# Nanobody Recognition of a Copper-Binding Protein from Alcaligenaceae

Target, the copper-binding protein: MKHSGVKKWAARGAALILATAAAVAAAAPSKPVEGEVRRIDVAAGTITLKHGPIPELELPAITLVYQVRDAGLVADVKPGDKVRFSADRIDGQYTLISITR

Starting nanobody, numbered sequentially along the chain like the target: DVQLVESGGGLVQPGGSLRLSCAYSGSSGRLTDMDWYRQAPGKERELVAGIALSSTTGADSTNYADSVKGRFTISRDSAKNTVYLQMNSLKPEDTAVYYCNALRLYGQIVSEYWGQGTQVTVSS

Modelled complex:
Amino acid sequence: MKHSGVKKWAARGAALILATAAAVAAAAPSKPVEGEVRRIDVAAGTITLKHGPIPELELPAITLVYQVRDAGLVADVKPGDKVRFSADRIDGQYTLISITR
Amino acid sequence: DVQLVESGGGLVQPGGSLRLSCAYSGSSGRLTDMDWYRQAPGKERELVAGIALSSTTGADSTNYADSVKGRFTISRDSAKNTVYLQMNSLKPEDTAVYYCNALRLYGQIVSEYWGQGTQVTVSS
């Protein structure tokens, strides 16, 4: 079983450190969702997206500010665009991972 | 809480001009974005123009839909708590209900406010 194997493996030494790194991978980005771009603030490094529920992030249908760590992701989008995007929670912040028109 | 009231719509001939106004009131202290949207019969609502206060510079920035660039101008008069949409060189395809929209920021969560809309009809 996944949880019992991981716990036993974690008790077995230095290789379990790598298993804890694999547990970090559980913070993988959402699958792409549809949204509307409401605002892009280049100076603040943020994008505001209106979207439906994102269960992977425990978000309802909402308009939310996302951090943009790679300004190149939003270079070709503008307010009003209908997009598909994925996001993740990184360091406690909702963060844009990918976006396409 | 925040209330938005549009005015200035009406009937105009092609090539004519109108100025829409959106007066805002209530708890408007963290309004960051004010936008004009429009919806024609049988079509999805679309963004027409937006004006936003930059969080770092404090200066207004503007954006426009491609279909209205060069014809429409959005502006804000903070002393009057009003946003304007100057519409020049109007075309029949600009016929729609125009809605004022505002975003109020609470950290990462955004509250959205809409006016009731004002009809613009461009017809000969």
């Amino acid at each position: 079983m996944k949880h019992s194997g991981v716990k036993k493996w974690a008790a077995r030494g230095a290789a379990l450190i790598l298993a804890t790194a694999a547990a970090v991978a559980a913070a993988a980005p959402s699958k792409p969702v549809e949204g509307e771009v409401r605002r892009i603030d280049v100076a603040a490094g943020t994008i505001t997206l209106k979207h439906g529920p994102i269960p992977e992030l425990e978000l309802p249908a909402i308009t939310l500010v996302y951090q943009v760590r790679d300004a190149g992701l939003v270079a070709d989008v503008k307010p009003g665009d209908k997009v598909r995007f994925s996001a993740d929670r990184i360091d406690g912040q909702y963060t844009l991972i990918s976006i396409t028109r | 809480d925040v209330q938005l009231v549009e005015s200035g719509g009406g009937l105009v001939q092609p090539g004519g001009s109108l100025r829409l106004s959106c007066a805002y009131s209530g708890s408007s202290g963290r309004l960051t974005d004010m936008d004009w949207y429009r919806q024609a019969p049988g079509k999805e609502r679309e963004l027409v123009a937006g004006i936003a206060l930059s969080s770092t510079t404090g200066a207004d920035s503007t954006n426009y839909a491609d279909s209205v660039k060069g014809r429409f101008t959005i502006s804000r008069d903070s002393a009057k708590n009003t946003v304007y949409l100057q519409m020049n060189s109007l075309k029949p395809e600009d016929t729609a209900v125009y809605y004022c929209n505002a975003l109020r920021l609470y950290g990462q969560i955004v509250s959205e406010y809409w006016g009731q809309g004002t009809q613009v009809t461009v017809s000969s």

All structures and binding effects here are model predictions, and experiments might show otherwise.

## 1. Ile109Leu/Glu112Tyr

The predicted effect of Ile109Leu/Glu112Tyr is negative relative to the template, the best design so far, which is initially the starting nanobody. In the template's CDR3, Ile109 grazes target residues Ile62, Thr63 and Leu64, while Glu112 forms salt bridges with target Arg38 and Lys50. Tyrosine replaces that charge with a bulky ring, a plausible cost, but the variant cannot be placed reliably on the target.

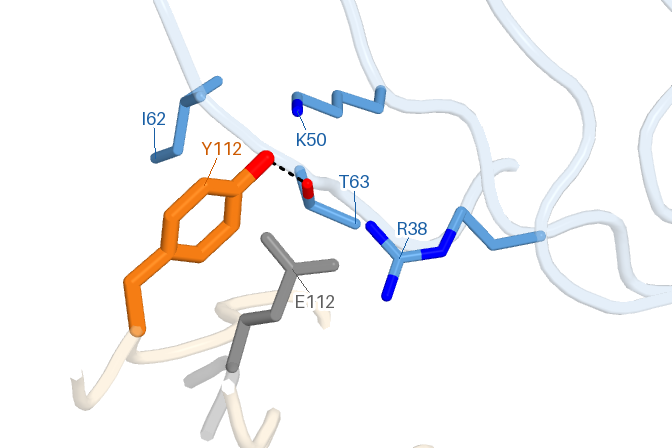
Glu112Tyr near target Arg38, Lys50, Ile62 and Thr63, with the old side chain gray, the new one orange and target residues blue. The close-ups each come from a single predicted structure, whose polar contacts are dashed; the text counts only contacts that most of the models share.

## 2. Asp33Asn/Asp35Lys/Leu105His

Asp33Asn/Asp35Lys/Leu105His underperforms in silico. In CDR1, Asp33 pairs with target Arg39 and Asp35 lies at the edge of target Arg38; Leu105 in CDR3 brushes target Val65. The variant has no dependable pose. Removing acids and adding a lysine beside these arginines may create repulsion.

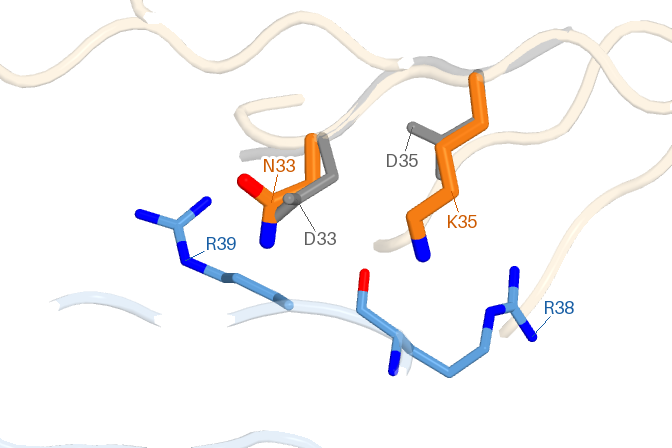
Asp33Asn and Asp35Lys, overlaid on the template's pose, with target Arg38 and Arg39.

## 3. Thr32Gln/Asn101Asp

Thr32Gln/Asn101Asp leaves predicted affinity essentially unchanged. At CDR3 position 101, a hydrogen bond to target Arg38 becomes a salt bridge. In CDR1, however, Gln32 loses the backbone hydrogen bond that threonine makes to target Arg39. Gain and loss may cancel, and the template stays.

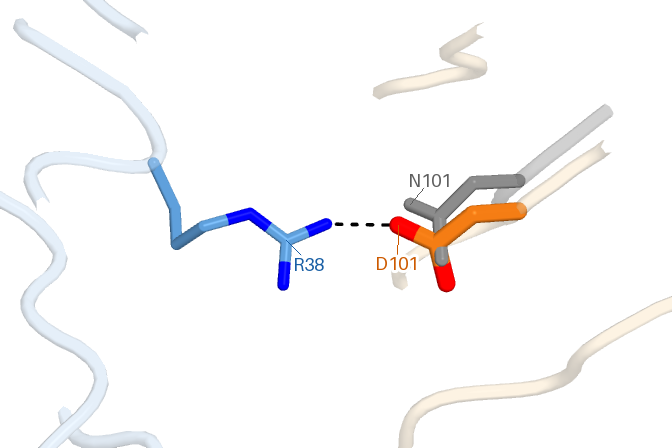
Asn101Asp beside target Arg38.

## 4. Leu103Val/Val110Asp

Leu103Val/Val110Asp is expected to reduce affinity. Both positions are in CDR3: Leu103 rests against target Arg38, and Val110 lies against target Thr63, joined to it backbone to backbone. No convincing complex emerges. Valine may be too short at 103, and aspartate at 110 puts a charge where a nonpolar group sits.

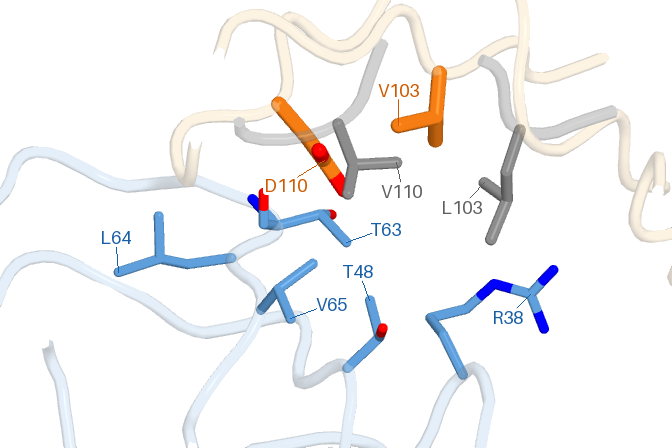
Val110Asp and Leu103Val with target Arg38, Thr48, Thr63, Leu64 and Val65.

## 5. Leu53Ile/Ser55Asp

In CDR2, Leu53Ile/Ser55Asp has a neutral predicted effect and is not adopted. Ile53 preserves the backbone hydrogen bond to target Arg39. Asp55 trades serine's hydrogen bond to target Asp41 for a salt bridge with Arg39, but remains near Asp41, where like charges probably offset the benefit. Binder Gln108 also loses a hydrogen bond to the backbone of target Val65.

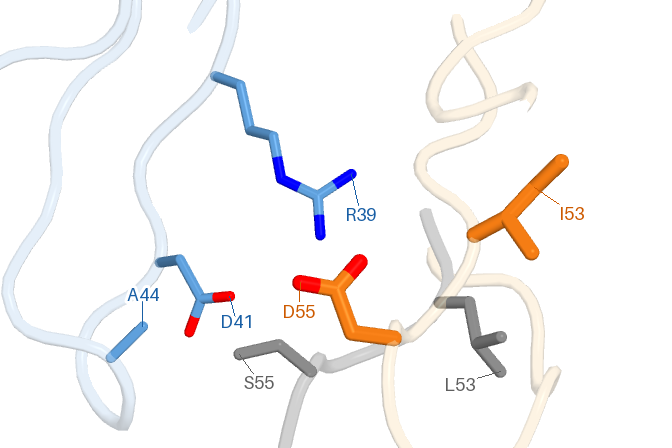
Ser55Asp and Leu53Ile near target Arg39, Asp41 and Ala44.

## 6. Asp33Glu/Val110Leu

With Asp33Glu/Val110Leu, the predicted effect is negative. Glutamate retains the charge that pairs Asp33 with target Arg39, and leucine retains the hydrophobicity of Val110 against target Thr63, yet the pose becomes uncertain. Both side chains are longer, suggesting that reach matters at one or both sites.

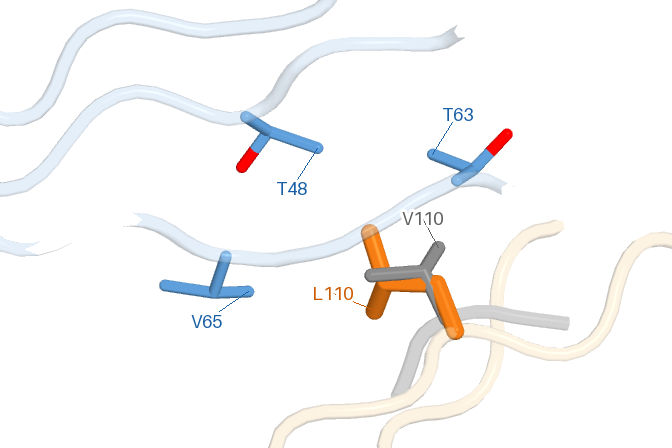
Val110Leu near target Thr48, Thr63 and Val65.

## 7. Asp33Phe/Val110Ile

Asp33Phe/Val110Ile also underperforms in silico. Phenylalanine cannot reproduce the salt bridge from Asp33 to target Arg39, and isoleucine adds bulk where Val110 meets target Thr63. Without a trustworthy pose, neither change can be singled out.

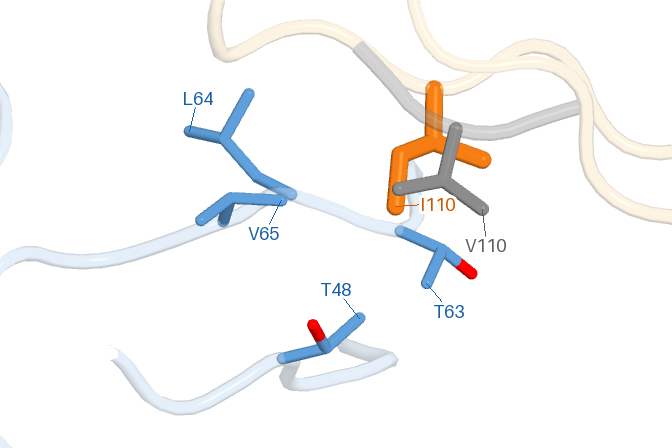
Val110Ile with target Thr48, Thr63, Leu64 and Val65.

## 8. Leu105Phe/Ile109Val/Glu112Met

Leu105Phe/Ile109Val/Glu112Met performs about as well as the template in silico and does not replace it. Phe105 and Val109 turn glancing contacts into packing against target Val65 and Ile62, respectively. Met112 gives up the salt bridges but lies along target Arg38 and Lys50, whose long side chains offer nonpolar surface. Added packing may compensate for the lost charge.

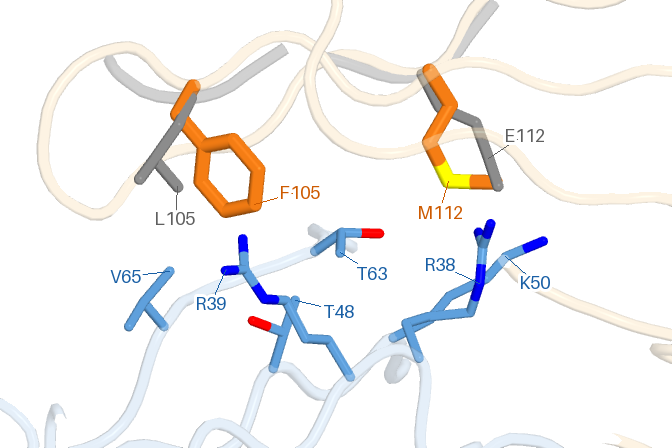
Glu112Met and Leu105Phe with target residues including Arg38, Lys50 and Val65.

## 9. Ser55Phe/Glu112Trp

Reduced affinity is expected for Ser55Phe/Glu112Trp. Large rings replace the side chains that hydrogen-bond to target Asp41 and pair with target Arg38 and Lys50, and the binding mode is unresolved. Like tyrosine, tryptophan may fit position 112 less readily than flexible methionine does.

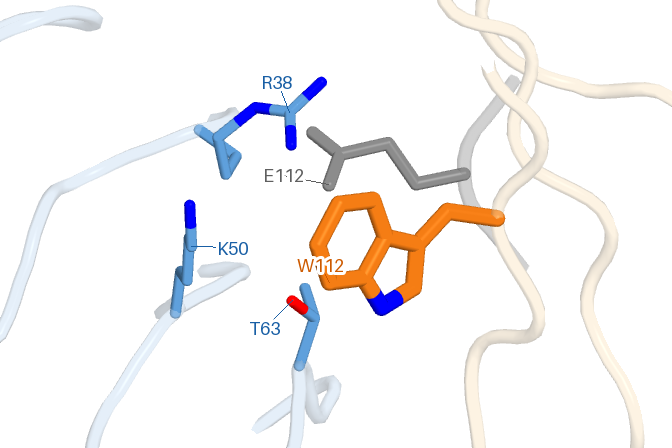
Glu112Trp near target Arg38, Lys50 and Thr63.

## 10. Thr32Ile/Leu53Ile/Glu112Asp

Thr32Ile/Leu53Ile/Glu112Asp outperforms in silico and becomes the template. Ile32, β-branched like threonine, keeps the backbone hydrogen bond to target Arg39 and adds packing against it, while Ile53 loses its own bond to that residue. The shorter Asp112 pairs with target Arg38 but no longer with Lys50.

Elsewhere, binder Val110 gains contact with target Thr48, and binder Gln108 loses a hydrogen bond to the Val65 backbone, though their main chains stay paired. Better packing may outweigh the polar losses, but no single substitution can be credited.

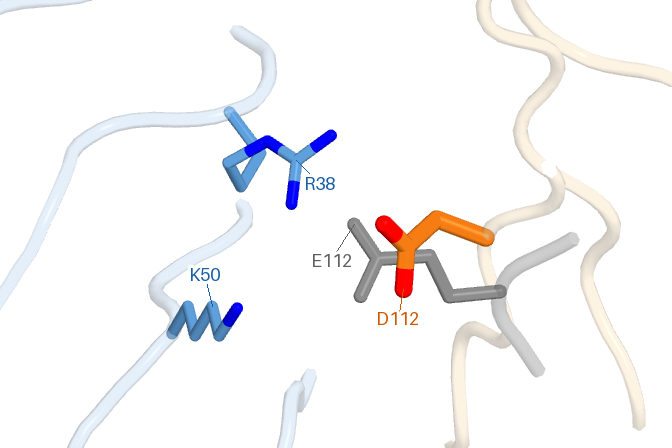
Glu112Asp with target Arg38 and Lys50.

## 11. Ile32Leu/Leu105Ile/Asp112Tyr

For Ile32Leu/Leu105Ile/Asp112Tyr, the predicted effect is strongly negative. The variant alters the branching of residue 32, which lies against target Arg39, and of residue 105, which skims target Val65. It also removes the salt bridge from Asp112 to target Arg38. The pose is unreliable, but tyrosine at 112 is a suspect, as it also appears in variant 1.

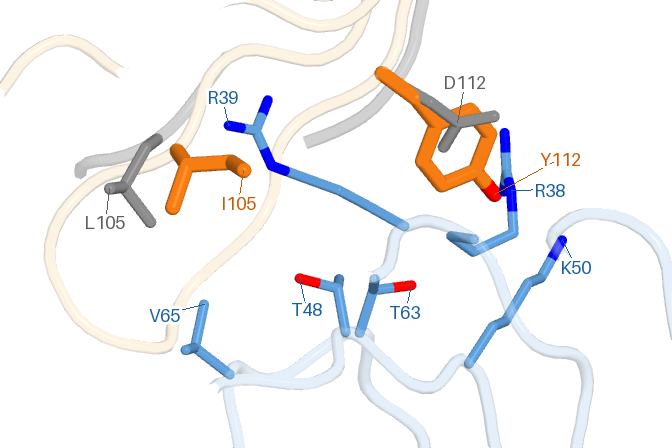
Asp112Tyr and Leu105Ile, overlaid on the template's pose, with target residues including Arg38, Lys50 and Val65.

## 12. Asp33Asn/Gln108Leu

Asp33Asn/Gln108Leu is expected to enhance affinity greatly, and both substitutions enter the template. By this stage Asp33 only grazes target Arg38 and Arg39, so there is no salt bridge to lose, and Asn33 hydrogen-bonds to Arg39. In CDR3, Leu108 keeps the main-chain bond with target Val65 and gains packing against the ring of target Tyr94, a natural partner for an aliphatic side chain.

Asn33 also occurs in variant 2, so that result may reflect its companion substitutions or the earlier template.

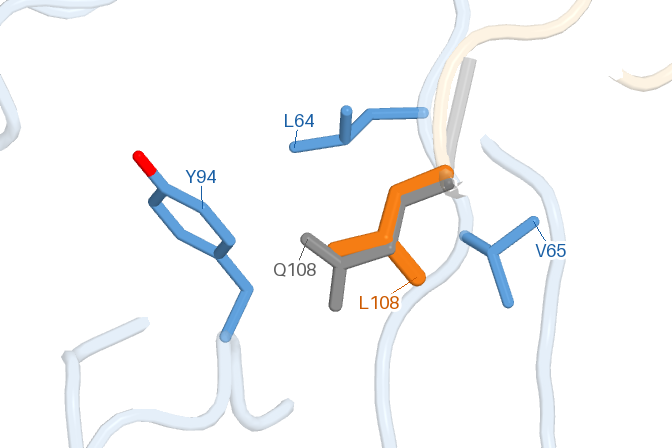
Gln108Leu with target Leu64, Val65 and Tyr94.

## 13. Asn33Tyr/Asn101Lys

Asn33Tyr/Asn101Lys underperforms by a wide margin in silico. The template's asparagines hydrogen-bond to target Arg39 and Arg38, respectively, and without them no credible pose is found. Tyrosine may be too large at 33, while lysine at 101 would bring positive charge up to Arg38.

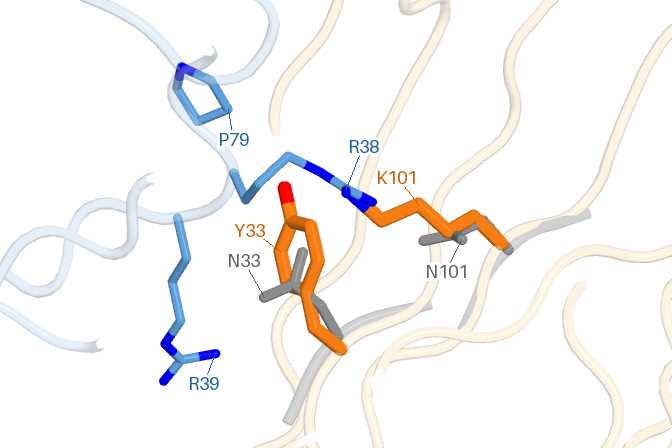
Asn33Tyr and Asn101Lys, overlaid on the template's pose, with target Arg38, Arg39 and Pro79.

## 14. Ile109Met/Val110Thr

Ile109Met/Val110Thr has a negative predicted effect. Met109 contacts target Ile62, as isoleucine does. Thr110 retains the main-chain pairing with target Thr63 and adds a hydrogen bond to its backbone, but loses valine's packing against Thr48 and Thr63. Since threonine and valine are similar in shape, nonpolar contact may be worth more here than the extra bond.

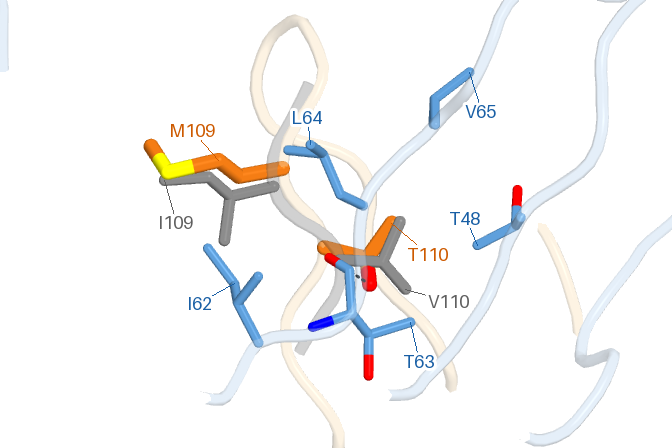
Val110Thr and Ile109Met with target residues including Thr48, Ile62 and Thr63.

## 15. Leu108Phe/Asp112Leu

A large reduction in affinity is expected from Leu108Phe/Asp112Leu. A rigid ring replaces the leucine that fits against target Tyr94, and residue 112 can no longer form a salt bridge with target Arg38. The complex is too uncertain to show which matters more.

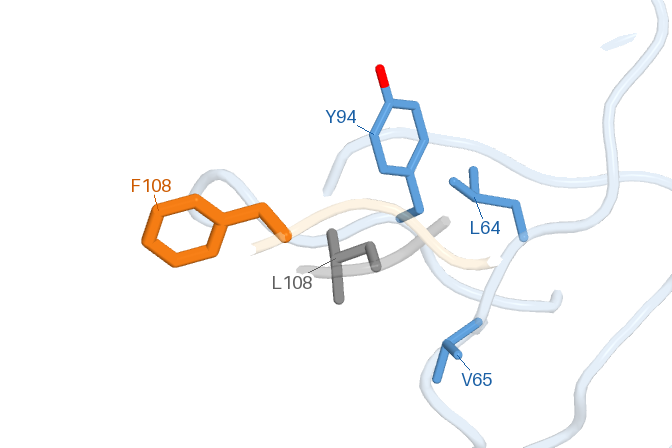
Leu108Phe, overlaid on the template's pose, with target Leu64, Val65 and Tyr94.

## 16. Asp35Tyr/Asn101Gln

Asp35Tyr/Asn101Gln markedly underperforms in silico. Where Asp35 hardly reaches target Arg38, Tyr35 hydrogen-bonds to its backbone and contacts target Pro79. Gln101 preserves the hydrogen bond to Arg38, and binder Asn33 gains packing against target Arg39. These contacts do not explain the outcome; crowding or the loss of negative charge near Arg38 is a possibility.

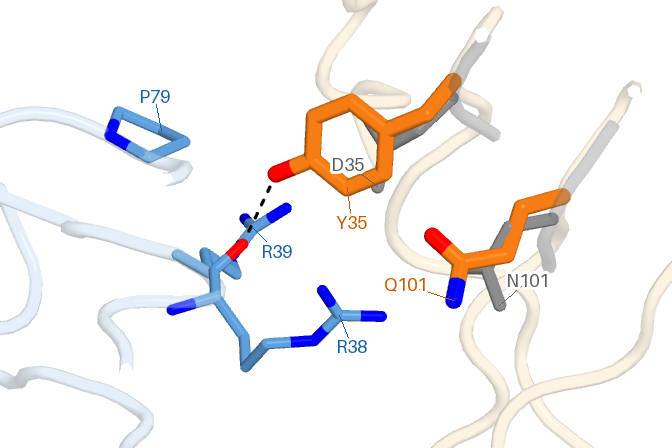
Asp35Tyr and Asn101Gln with target Arg38, Arg39 and Pro79.

## 17. Leu108Phe/Val110Ile

The predicted effect of Leu108Phe/Val110Ile is sharply negative. Phe108 holds no stable contact, losing both the packing against target Tyr94 and the main-chain bond with target Val65. Ile110 packs against target Thr48, Thr63 and Val65 but loses the main-chain bond with Thr63. Binder Asn33 also loses its hydrogen bond to target Arg39. The added bulk seems to pry CDR3 away from the target strand.

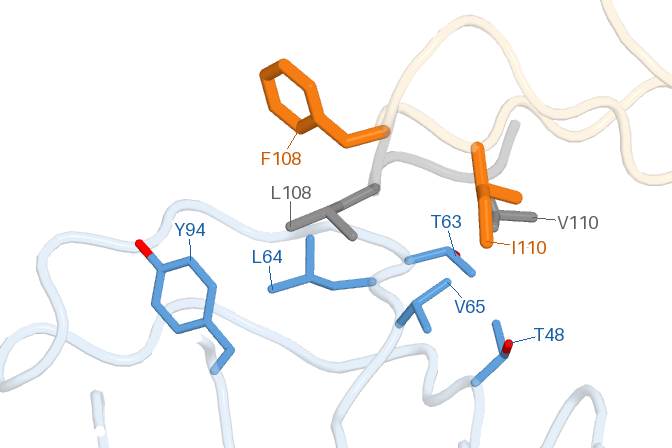
Val110Ile and Leu108Phe with target Thr48, Thr63, Leu64, Val65 and Tyr94.

## 18. Ala52Gln/Leu108Ile

Ala52Gln/Leu108Ile is expected to enhance affinity and is carried forward. In CDR2, Ala52 scarcely reaches target Arg39, whereas the longer Gln52 lies against it and hydrogen-bonds to the backbone of target Ile40. Ile108 keeps the Val65 main-chain bond and the Tyr94 contact while adding packing against target Leu64. Either or both may contribute.

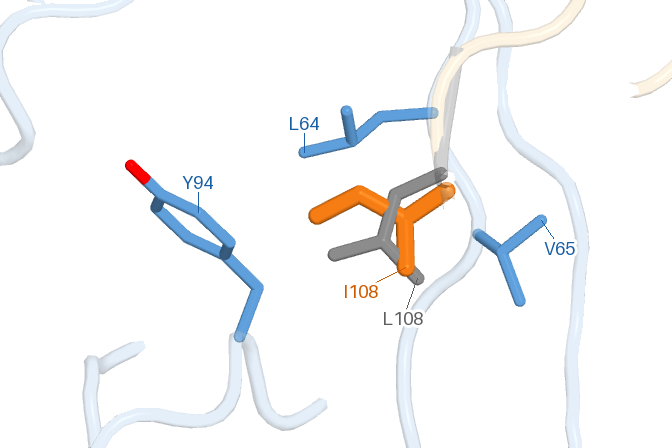
Leu108Ile with target Leu64, Val65 and Tyr94.

## The final design

Variant 18 is the best overall. It carries Thr32Ile/Asp33Asn/Ala52Gln/Leu53Ile/Gln108Ile/Glu112Asp, has a confidently modelled interface and far outperforms the starting nanobody in silico.

Final sequence: DVQLVESGGGLVQPGGSLRLSCAYSGSSGRLINMDWYRQAPGKERELVAGIQISSTTGADSTNYADSVKGRFTISRDSAKNTVYLQMNSLKPEDTAVYYCNALRLYGIIVSDYWGQGTQVTVSS

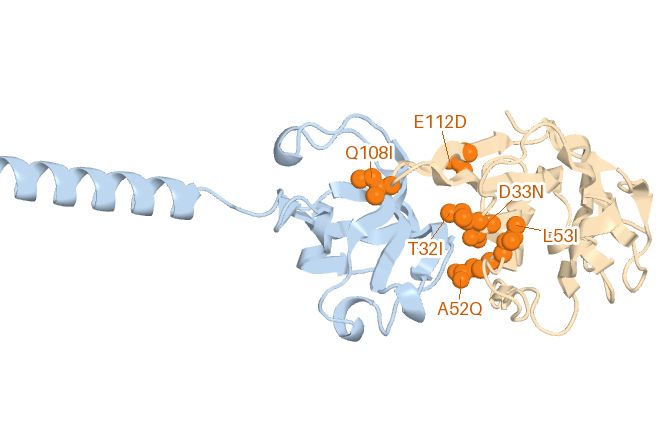
The whole final complex, with the target pale blue, the binder pale orange and side chains that differ from the start as orange spheres.

## What the target asks of a binder

The predictions favor main-chain pairing of CDR3 residues 108 and 110 with target Val65 and Thr63, supported by aliphatic side chains. Isoleucine or leucine suits 108, against target Tyr94, and isoleucine or valine suits 109, against target Ile62. Valine is preferred at 110, against target Thr48 and Thr63: every variant replacing it underperforms.

Around the target's arginines, the predictions favor polar partners combined with packing. Target Arg38 is met by Asn101, Leu103 and Asp112, which in the final model pairs with target Lys50 as well. Aspartate at 101 and methionine at 112 appear tolerable. Target Arg39 is met by Ile32, Asn33 and Gln52.

The framework contributes too, although these positions are never varied. Binder Tyr37 hydrogen-bonds to target Glu36 and Arg38, binder Glu44 pairs with target Lys82, and binder Leu47 and Asn63 cover target Pro79.

The predictions disfavor lysine near Arg38, aromatic rings at binder positions 33, 35, 108 and 112, and larger or polar residues at 110. Because every variant combines substitutions, these preferences are inferences, and variants 14 and 16 caution that an added hydrogen bond need not raise predicted affinity.